The binder covers a surface of a resolvase HTH domain-containing protein from an Acidobacteriota bacterium, where a helix near the C-terminus lies beside a small β-sheet. All structures and binding outcomes described here come from computational prediction, and none has been measured.

Target sequence: MGAMATMYGTEIKHRAPRGSVTREKVAELLAQGKTANQIATALGCTTPPVYSRLKEIRVNPIVAPLTLDSIAAQKRQLEEQQQRLHEQLKQLAANEERLLEAKRLKLNPITFKNVPGVFVSQDGQGMSFRLEDFAELITKGGEYLASRQERVQ

Starting binder, a 93-residue minibinder: MSFKEEMDKEYRELGLPVPPKGTSLEDIAKNLLKTLEEKKKEAAKNKEDYHKYDLAVFIMKNYIRPAGYFDSEEIAESEFITALRIIKAILNN

In silico complex, binder last:
């Protein structure tokens, strides 16, 4: 019996059903190195559901099949993450240094009415000592700490 | 917070009666030194308490200086609050 001829028509573009944009489908296309726009095109959807799944994958990654494309895509993603984390670490280090500097105990030489001294400060609060009084502070502080250690033993 | 409010907070945390309103900072400091010296005498029987109050007395003696050597009343007030906090840390540890 003869074969029937098949006529191909133009396919109507549909919006995919809401549940059809799954993490697994998005992860597979991401592993191939596709952008969110390319993934949306491949799945026949808009980009918002693709971005939702990309966010879910970032929070709870699926183990993707190993292909050269999936390895290349994952390396690119990790390199971008590394750059973002590097910038965040730089900002945190700068903030940490600023906060630690403000909290650091500081000793600044001073002179009050031709009497040499030291201004001892921390957190924007301080007290001035004449140098001879600062030396005595160390002695008296040592005596206090020694007496406290004897009690604890 | 005003100087008076901040000072009174430190006095209450030290368990001391707050200085009367209108008392000069010079008199407030001298009165505190006197109180600490009395407590040092009372502590003579306990080595740790003696050294604790001896250090507190030293801090107040260092604060109390010949007239006019603070550059401003604001500096004198700031250093007094610092002295109170150091003494509180000494006595409450």
């Amino acid at each position: 019996m003869g074969a029937m001829a098949t006529m191909y028509g133009t396919e109507i573009k549909h919006r995919a059903p809401r549940g059809s944009v799954t993490r697994e489908k998005v992860a597979e296309l991401l592993a191939q190195g596709k952008t969110a726009n390319q993934i949306a095109t491949a799945l026949g959807c808009t980009t918002p559901p693709v971005y939702s799944r990309l966010k879910e994958i970032r929070v709870n990654p699926i183990v993707a099949p190993l292909t050269l494309d999936s390895i290349a895509a994952q390396k690119r993603q990790l390199e971008e993450q590394q750059q973002r984390l590097h910038e965040q670490l730089k900002q945190l280090a700068a903030n940490e240094e600023r906060l630690l500097e403000a909290k650091r105990l500081k000793l600044n030489p001073i002179t009050f009415k031709n009497v040499p001294g030291v201004f001892v400060s921390q957190d924007g609060q301080g007290m001035s000592f004449r140098l001879e009084d600062f030396a005595e502070l160390i002695t008296k502080g040592g005596e206090y700490l020694a007496s406290r250690q004897e009690r604890v033993q | 917070m005003s100087f008076k409010e901040e000072m009174d907070k430190e006095y209450r945390e030290l368990g001391l009666p707050v200085p009367p309103k209108g008392t000069s900072l010079e008199d407030i400091a001298k009165n505190l030194l006197k109180t600490l010296e009395e407590k040092k005498k009372e502590a003579a029987k306990n080595k740790e308490d003696y050294h604790k109050y001896d250090l507190a007395v030293f801090i107040m003696k260092n604060y109390i200086r010949p007239a006019g050597y603070f550059d401003s009343e604001e500096i004198a007030e700031s250093e007094f609050i610092t002295a109170l906090r150091i003494i509180k840390a000494i006595l409450n540890n």

In the starting model, the binder's third helix runs along the target helix that bears L137, K140 and Y144. Its fourth helix meets the target strand that includes G126, M127 and S128. Each round edits binder residues and is compared with the reference, the best design up to that point.

In round 1, E48Q+D54E+F58W+N93E is predicted to bind more weakly than the starting design. In the reference, binder E48 and D54 form salt bridges with target R151 and K140, F58 rests against target D133, E136, L137 and K140, and the backbone of N93 hydrogen-bonds to target R148. The variant cannot be placed reliably on the target. Losing the charge at 48 or crowding the helix with tryptophan could contribute, but the four edits cannot be separated.

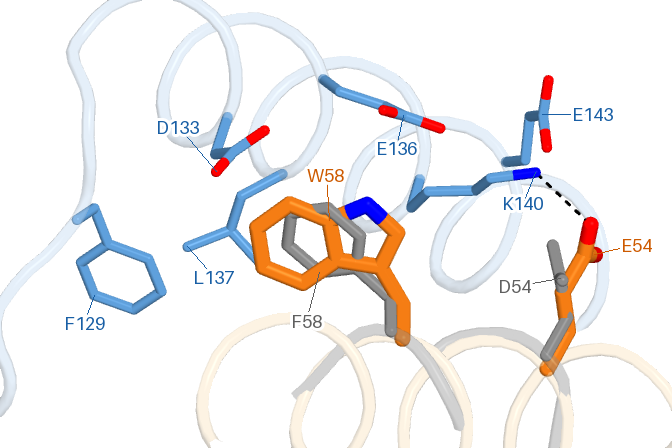
Binder edits F58W and D54E near target D133, E136, L137 and K140, with old side chains in gray, new ones in orange and target residues in blue. Throughout, dashed lines are the polar contacts of just the one model drawn; a bond that most other predictions lack is treated as absent in the text.

Round 2 tests K47A+Y63I+R65Q+E79M, and predicted binding is much weaker. The edits remove the salt bridge from binder K47 to target E150 and replace R65 and E79, which both hydrogen-bond to target S128. Binder Y63 only grazes target M127. With no dependable model of the new complex, the combined loss of polar contacts is a plausible cause only.

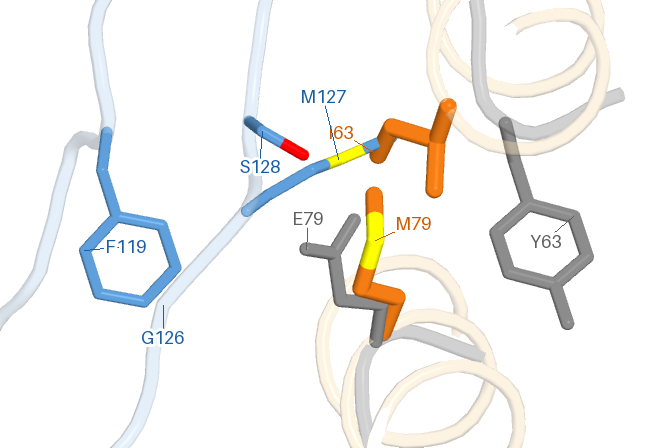
E79M and Y63I near target G126, M127 and S128, with the variant overlaid on the earlier design's pose.

E79S alone, in round 3, is predicted to bind more weakly. Binder E79 lies against target M127 and hydrogen-bonds to both the backbone and side chain of S128. The variant's placement is uncertain, but serine is probably too short to reach this strand as glutamate does.

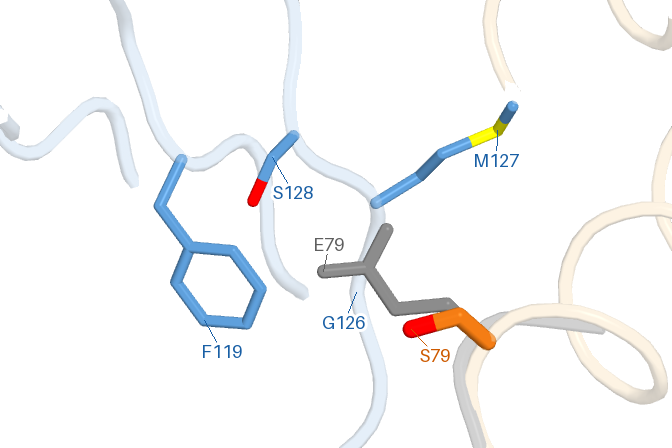
E79S beside target G126, M127 and S128.

With F58K in round 4, the design is predicted to bind far more weakly. The binder's phenylalanine covers target L137 and the neighbouring D133, E136 and K140, whereas the lysine variant has no well-defined binding position. Lysine may cover this partly nonpolar patch poorly in the starting design, although the new contacts cannot be checked.

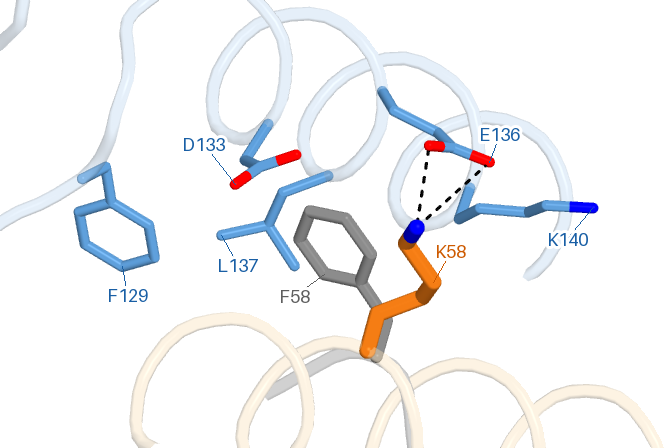
F58K among target F129, D133, E136, L137 and K140.

Round 5 combines K52I+I59L+A83K+N93G and is predicted to bind more weakly. In the reference, binder K52 leans on target Y144, I59 on M127 and F129, and A83 on M127, while N93 reaches R148 through its backbone. Reshaping the side chains around target M127 could disturb the fit, but the modelled complex is too uncertain to implicate any one edit.

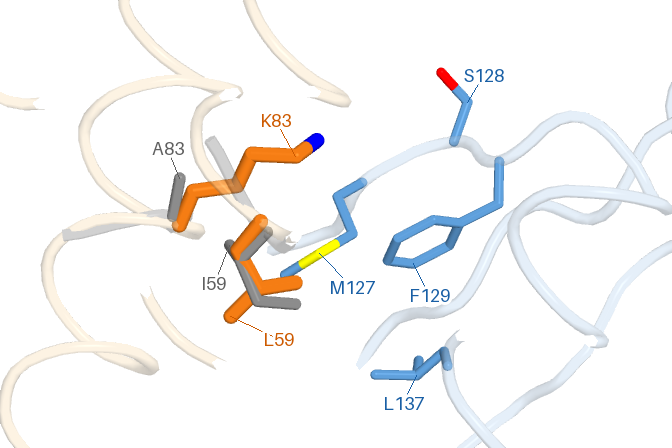
I59L and A83K near target M127, S128, F129 and L137.

Much weaker binding is predicted for L55R+I59V in round 6. Binder L55 sits against target K140 and Y144, one helical turn from the contact of I59 with target M127 and F129. No reliable arrangement emerges for the variant. Arginine would bring a positive charge near K140 and valine would shrink the adjoining nonpolar contact, so either edit could be responsible.

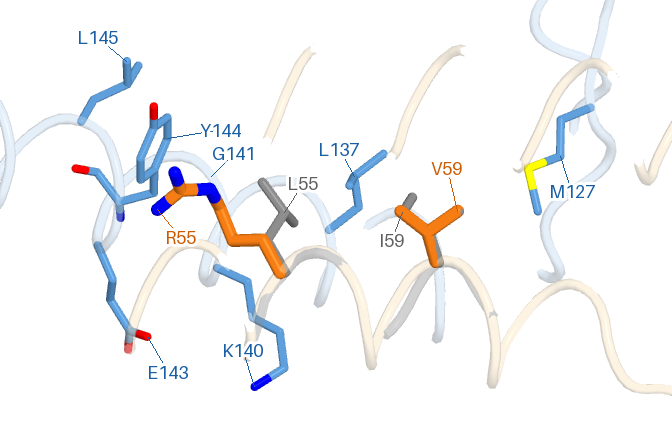
L55R and I59V near target M127, L137, K140 and Y144, with the variant superimposed on the earlier design's pose.

G68E, in round 7, is predicted to bind more tightly and becomes the reference. Both glycine and glutamate merely brush target K113, and the backbone hydrogen bond from binder N93 to target R148 disappears, so the contacts do not explain the gain. Glutamate favors a helix more than glycine does and may steady this end of the binder's third helix.

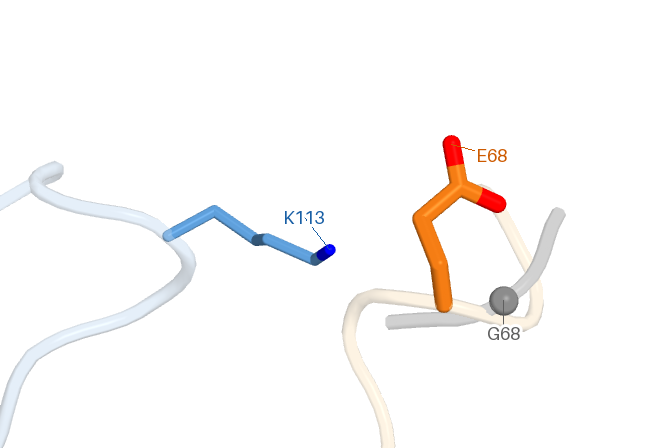
G68E beside target K113.

Round 8 introduces D54E+L55F+N62Y+Y69K, which is predicted to bind much more weakly. Binder D54 and L55 meet target K140 in the reference, N62 lies against M127 and F129 while hydrogen-bonding to the S128 backbone, and Y69 rests on F112 and K113. The variant does not settle convincingly on the target. Added bulk at 55 and 62, or exchanging the ring at 69 for a positive charge near K113, could each hinder the fit.

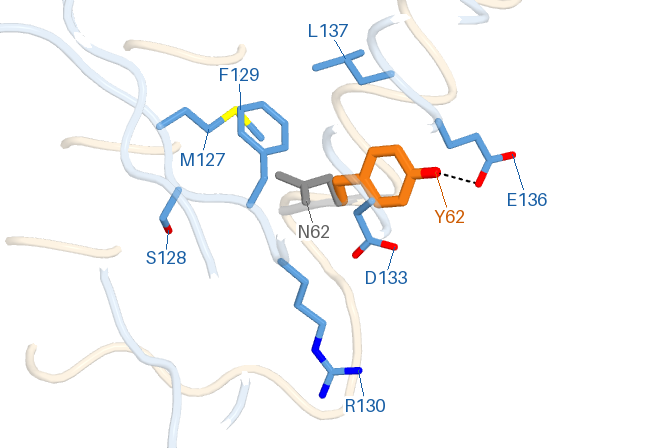
N62Y near target M127, S128, F129 and D133.

In round 9, P66T is predicted to bind more tightly, and the edit is kept. Binder P66 makes no lasting contact with the target, while threonine reaches target F112. Replacing proline also restores a backbone NH within the third helix, so the gain may reflect helix geometry as well as the new contact.

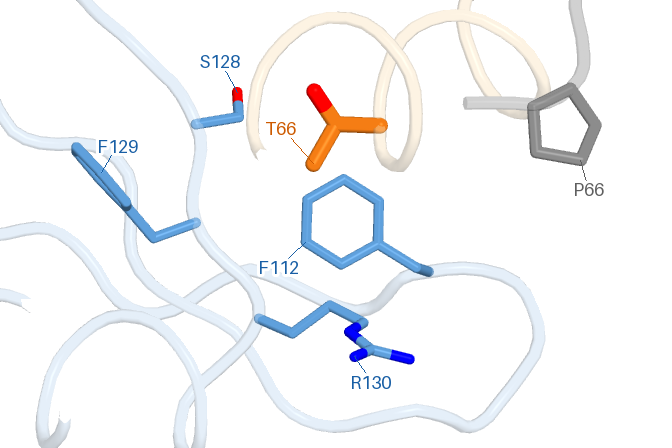
P66T near target F112, S128, F129 and R130, with the old binder overlaid on the new pose.

Tighter binding is predicted for N62S+Y69W in round 10, and both edits join the reference. Binder S62 stays against target F129 but gives up the asparagine's contact with M127 and its hydrogen bond to S128. W69 keeps the tyrosine's contacts with target F112 and K113 and extends to V115 and R130, while binder T66 shifts from F112 to F129. The broader ring plausibly covers the sheet better, though neither edit is tested alone.

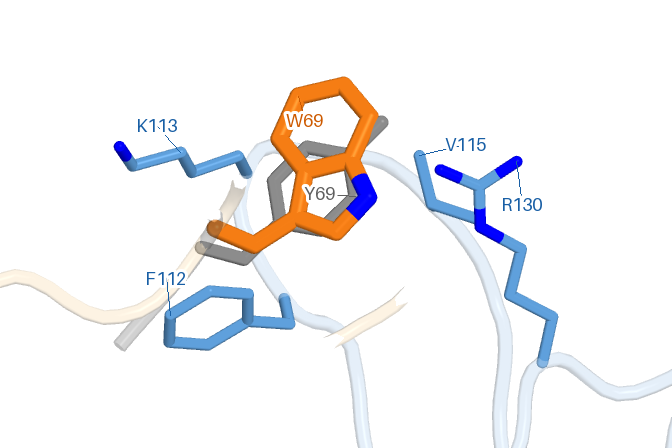
Y69W against target F112, K113, V115 and R130.

D54L, in round 11, is predicted to bind more weakly. Binder D54 forms a salt bridge with target K140, despite lying near the similarly charged E143, and leucine makes no steady target contact in its place. Binder I59 gains target L137, while H51 loses S147. The salt bridge appears to be worth more here than relief from the nearby negative charge.

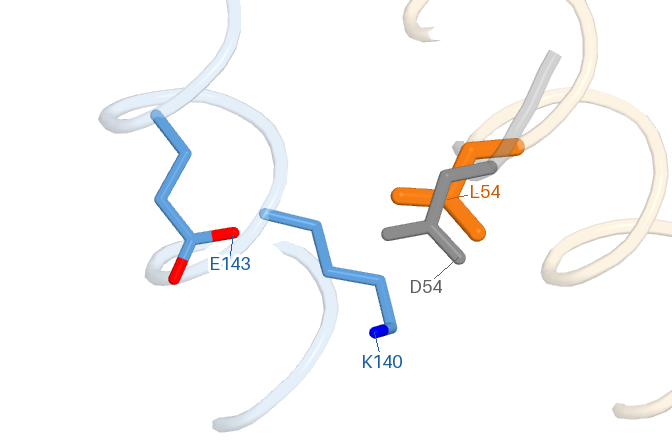
D54L beside target K140 and E143.

Round 12 brings D49S+H51Q+F58L+N93A, which is predicted to bind more tightly and is carried forward whole. Binder Q51 keeps only target Y144 from the histidine's contacts, and L58 retains E136 and L137 while releasing D133 and K140. Positions 49 and 93 have little or no target contact before or after. Elsewhere, binder I59 reaches target L137, R65 gains a salt bridge with E132 and contact with D133, and D54 is no longer close to E143. Smaller side chains may let the helix seat differently, but no single edit can be credited.

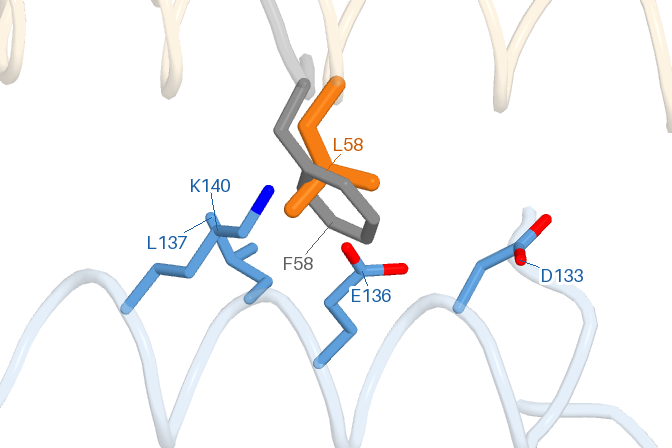
F58L among target D133, E136, L137 and K140.

L58R leaves predicted binding essentially unchanged in round 13, so the reference keeps leucine. Arginine forms a salt bridge with target E136 but loses the contact with L137 and lies against the positively charged K140, which binder D54 no longer engages. The gains and losses seem to cancel. Position 58 can thus hold a positive charge in this design, so charge alone may not explain the F58K result.

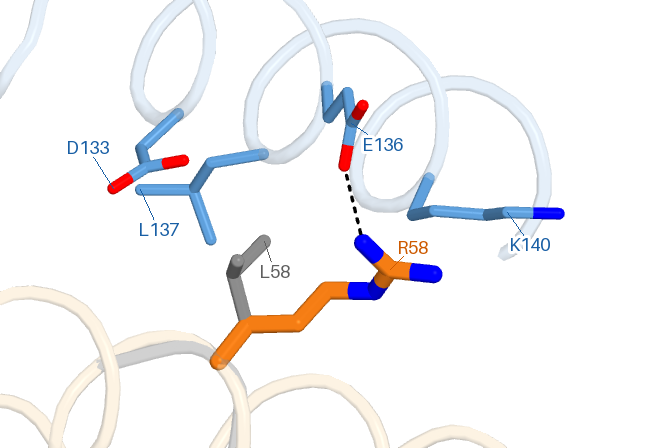
L58R among target D133, E136, L137 and K140.

In round 14, Q51K+R65Y+E68T+W69Y is predicted to bind more weakly. Binder K51 still meets target Y144, but Y65 keeps only a contact with R130, losing the arginine's backbone hydrogen bond to it and the salt bridges to E132 and D133. T68 lets go of target F112, which E68 touches in the current reference. Y69 reaches only target F112 and K113, whereas W69 now spreads over I110, F112, V115, G117, F129 and R130. New contacts from binder S62 to target D133 and from T66 to F112 apparently do not make up for these combined losses.

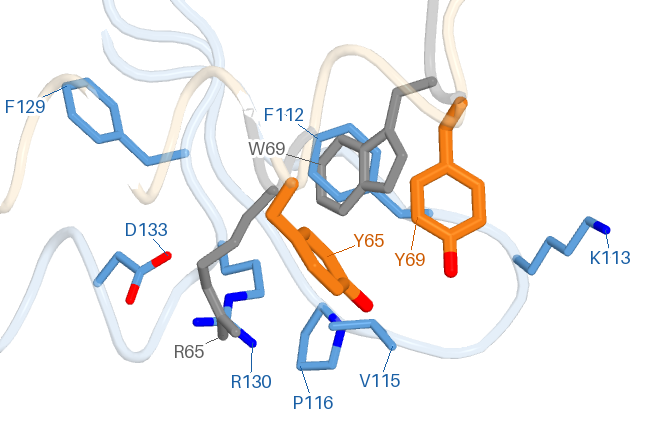
W69Y and R65Y near target F112, K113, V115, F129, R130 and D133.

Weaker binding is predicted for T82D in round 15. Like threonine, the binder's aspartate touches target G126 and hydrogen-bonds to its backbone, and it also reaches Q125. Binder E68 trades target F112 for a salt bridge with R130, while S62 gains D133 and I86 gains M127. These contacts do not account for the decline, though holding a charge against the strand may carry a desolvation cost.

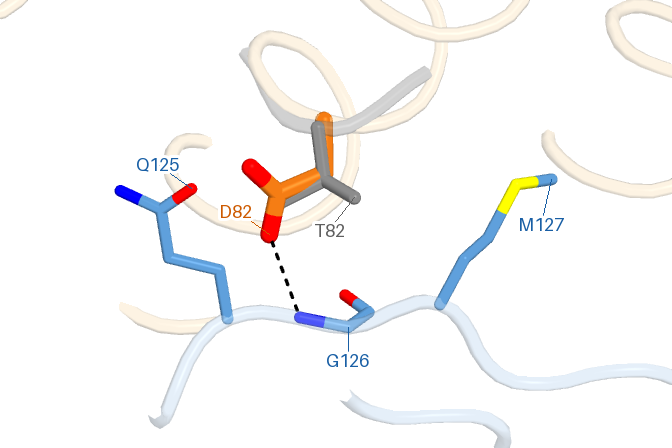
T82D beside target Q125, G126 and M127.

Round 16 tests E48K+Q51R+L55F+I59Q, and the variant is predicted to bind far more weakly. Binder K48 loses the hydrogen bond that E48 makes to target Y144, R51 only skims that ring, and F55 leaves it for L137 while staying on K140 and G141. Q59 remains against target M127 and F129 but loses L137, putting a polar amide on a nonpolar patch. Smaller shifts occur along the helix, including the loss of binder S62 from target F129. The collective retreat from Y144 and the polarity at 59 are likely contributors.

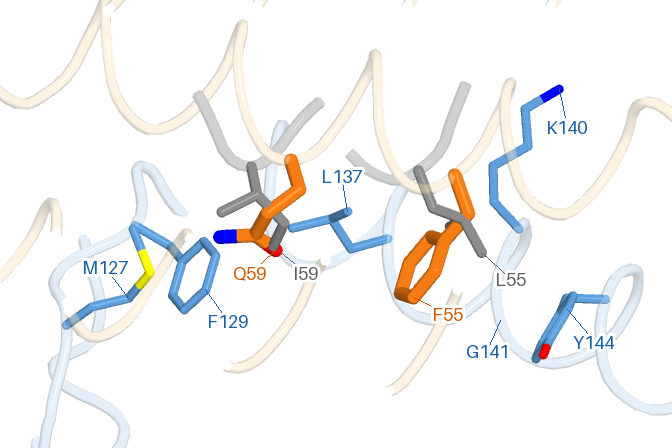
L55F and I59Q near target M127, F129, L137, K140, G141 and Y144.

With A83R in round 17, predicted binding stays about the same, and the edit is not retained. The binder's arginine keeps the alanine's contact with target M127 and adds a hydrogen bond to the S128 backbone. Meanwhile, binder T82 moves from target G126 to M127, losing its hydrogen bond, and I59 loses M127. The long side chain appears to redistribute contacts without a net benefit.

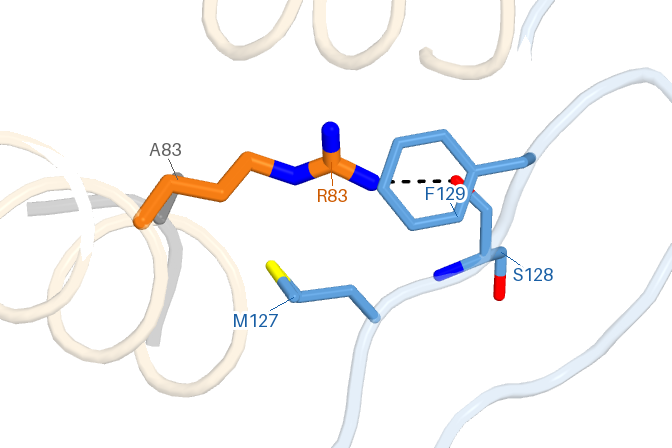
A83R beside target M127, S128 and F129.

The best design overall is the reference from round 12, which carries D49S+H51Q+F58L+N62S+P66T+G68E+Y69W+N93A. It is predicted to bind much more tightly than the starting design, and its interface is modelled with confidence.

Final binder: MSFKEEMDKEYRELGLPVPPKGTSLEDIAKNLLKTLEEKKKEAAKNKESYQKYDLAVLIMKSYIRTAEWFDSEEIAESEFITALRIIKAILNA

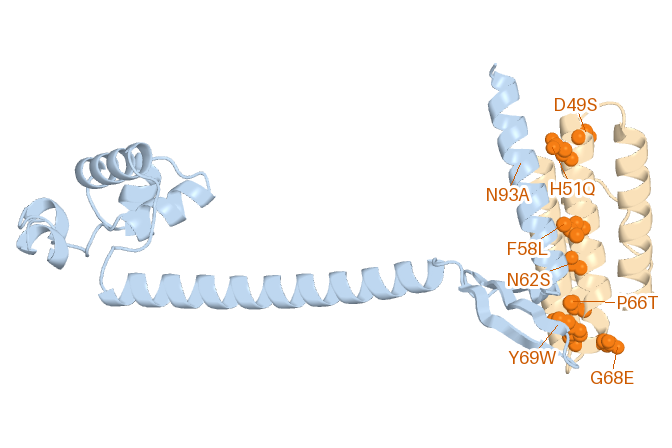
The whole final complex, with the target in pale blue, the binder in pale orange and the side chains that differ from the start as orange spheres.

For this target, the predictions favor a helix with medium-sized nonpolar side chains at its center: binder L55 against target K140, G141 and Y144, L58 against E136 and L137, and I59 against M127, F129 and L137. At the sheet end, they favor a small residue at 62 together with a broad aromatic ring at 69, and threonine and glutamate over proline and glycine at 66 and 68. Polar contacts flank this center, with binder D54 pairing with target K140, R65 with E132 and D133, and E48 hydrogen-bonding to Y144. On the fourth helix, a long acidic side chain at 79 and a neutral threonine at 82 suit the target strand at S128 and G126.

The predictions disfavor the single edits E79S, D54L and T82D, as well as lysine in place of phenylalanine at 58. Bulky or charged residues at 55 and replacements for I59 also fare poorly, although they appear only in combined edits. Arginine at 58 or 83 is tolerated but brings no predicted gain, as its new polar contact comes at the expense of existing ones.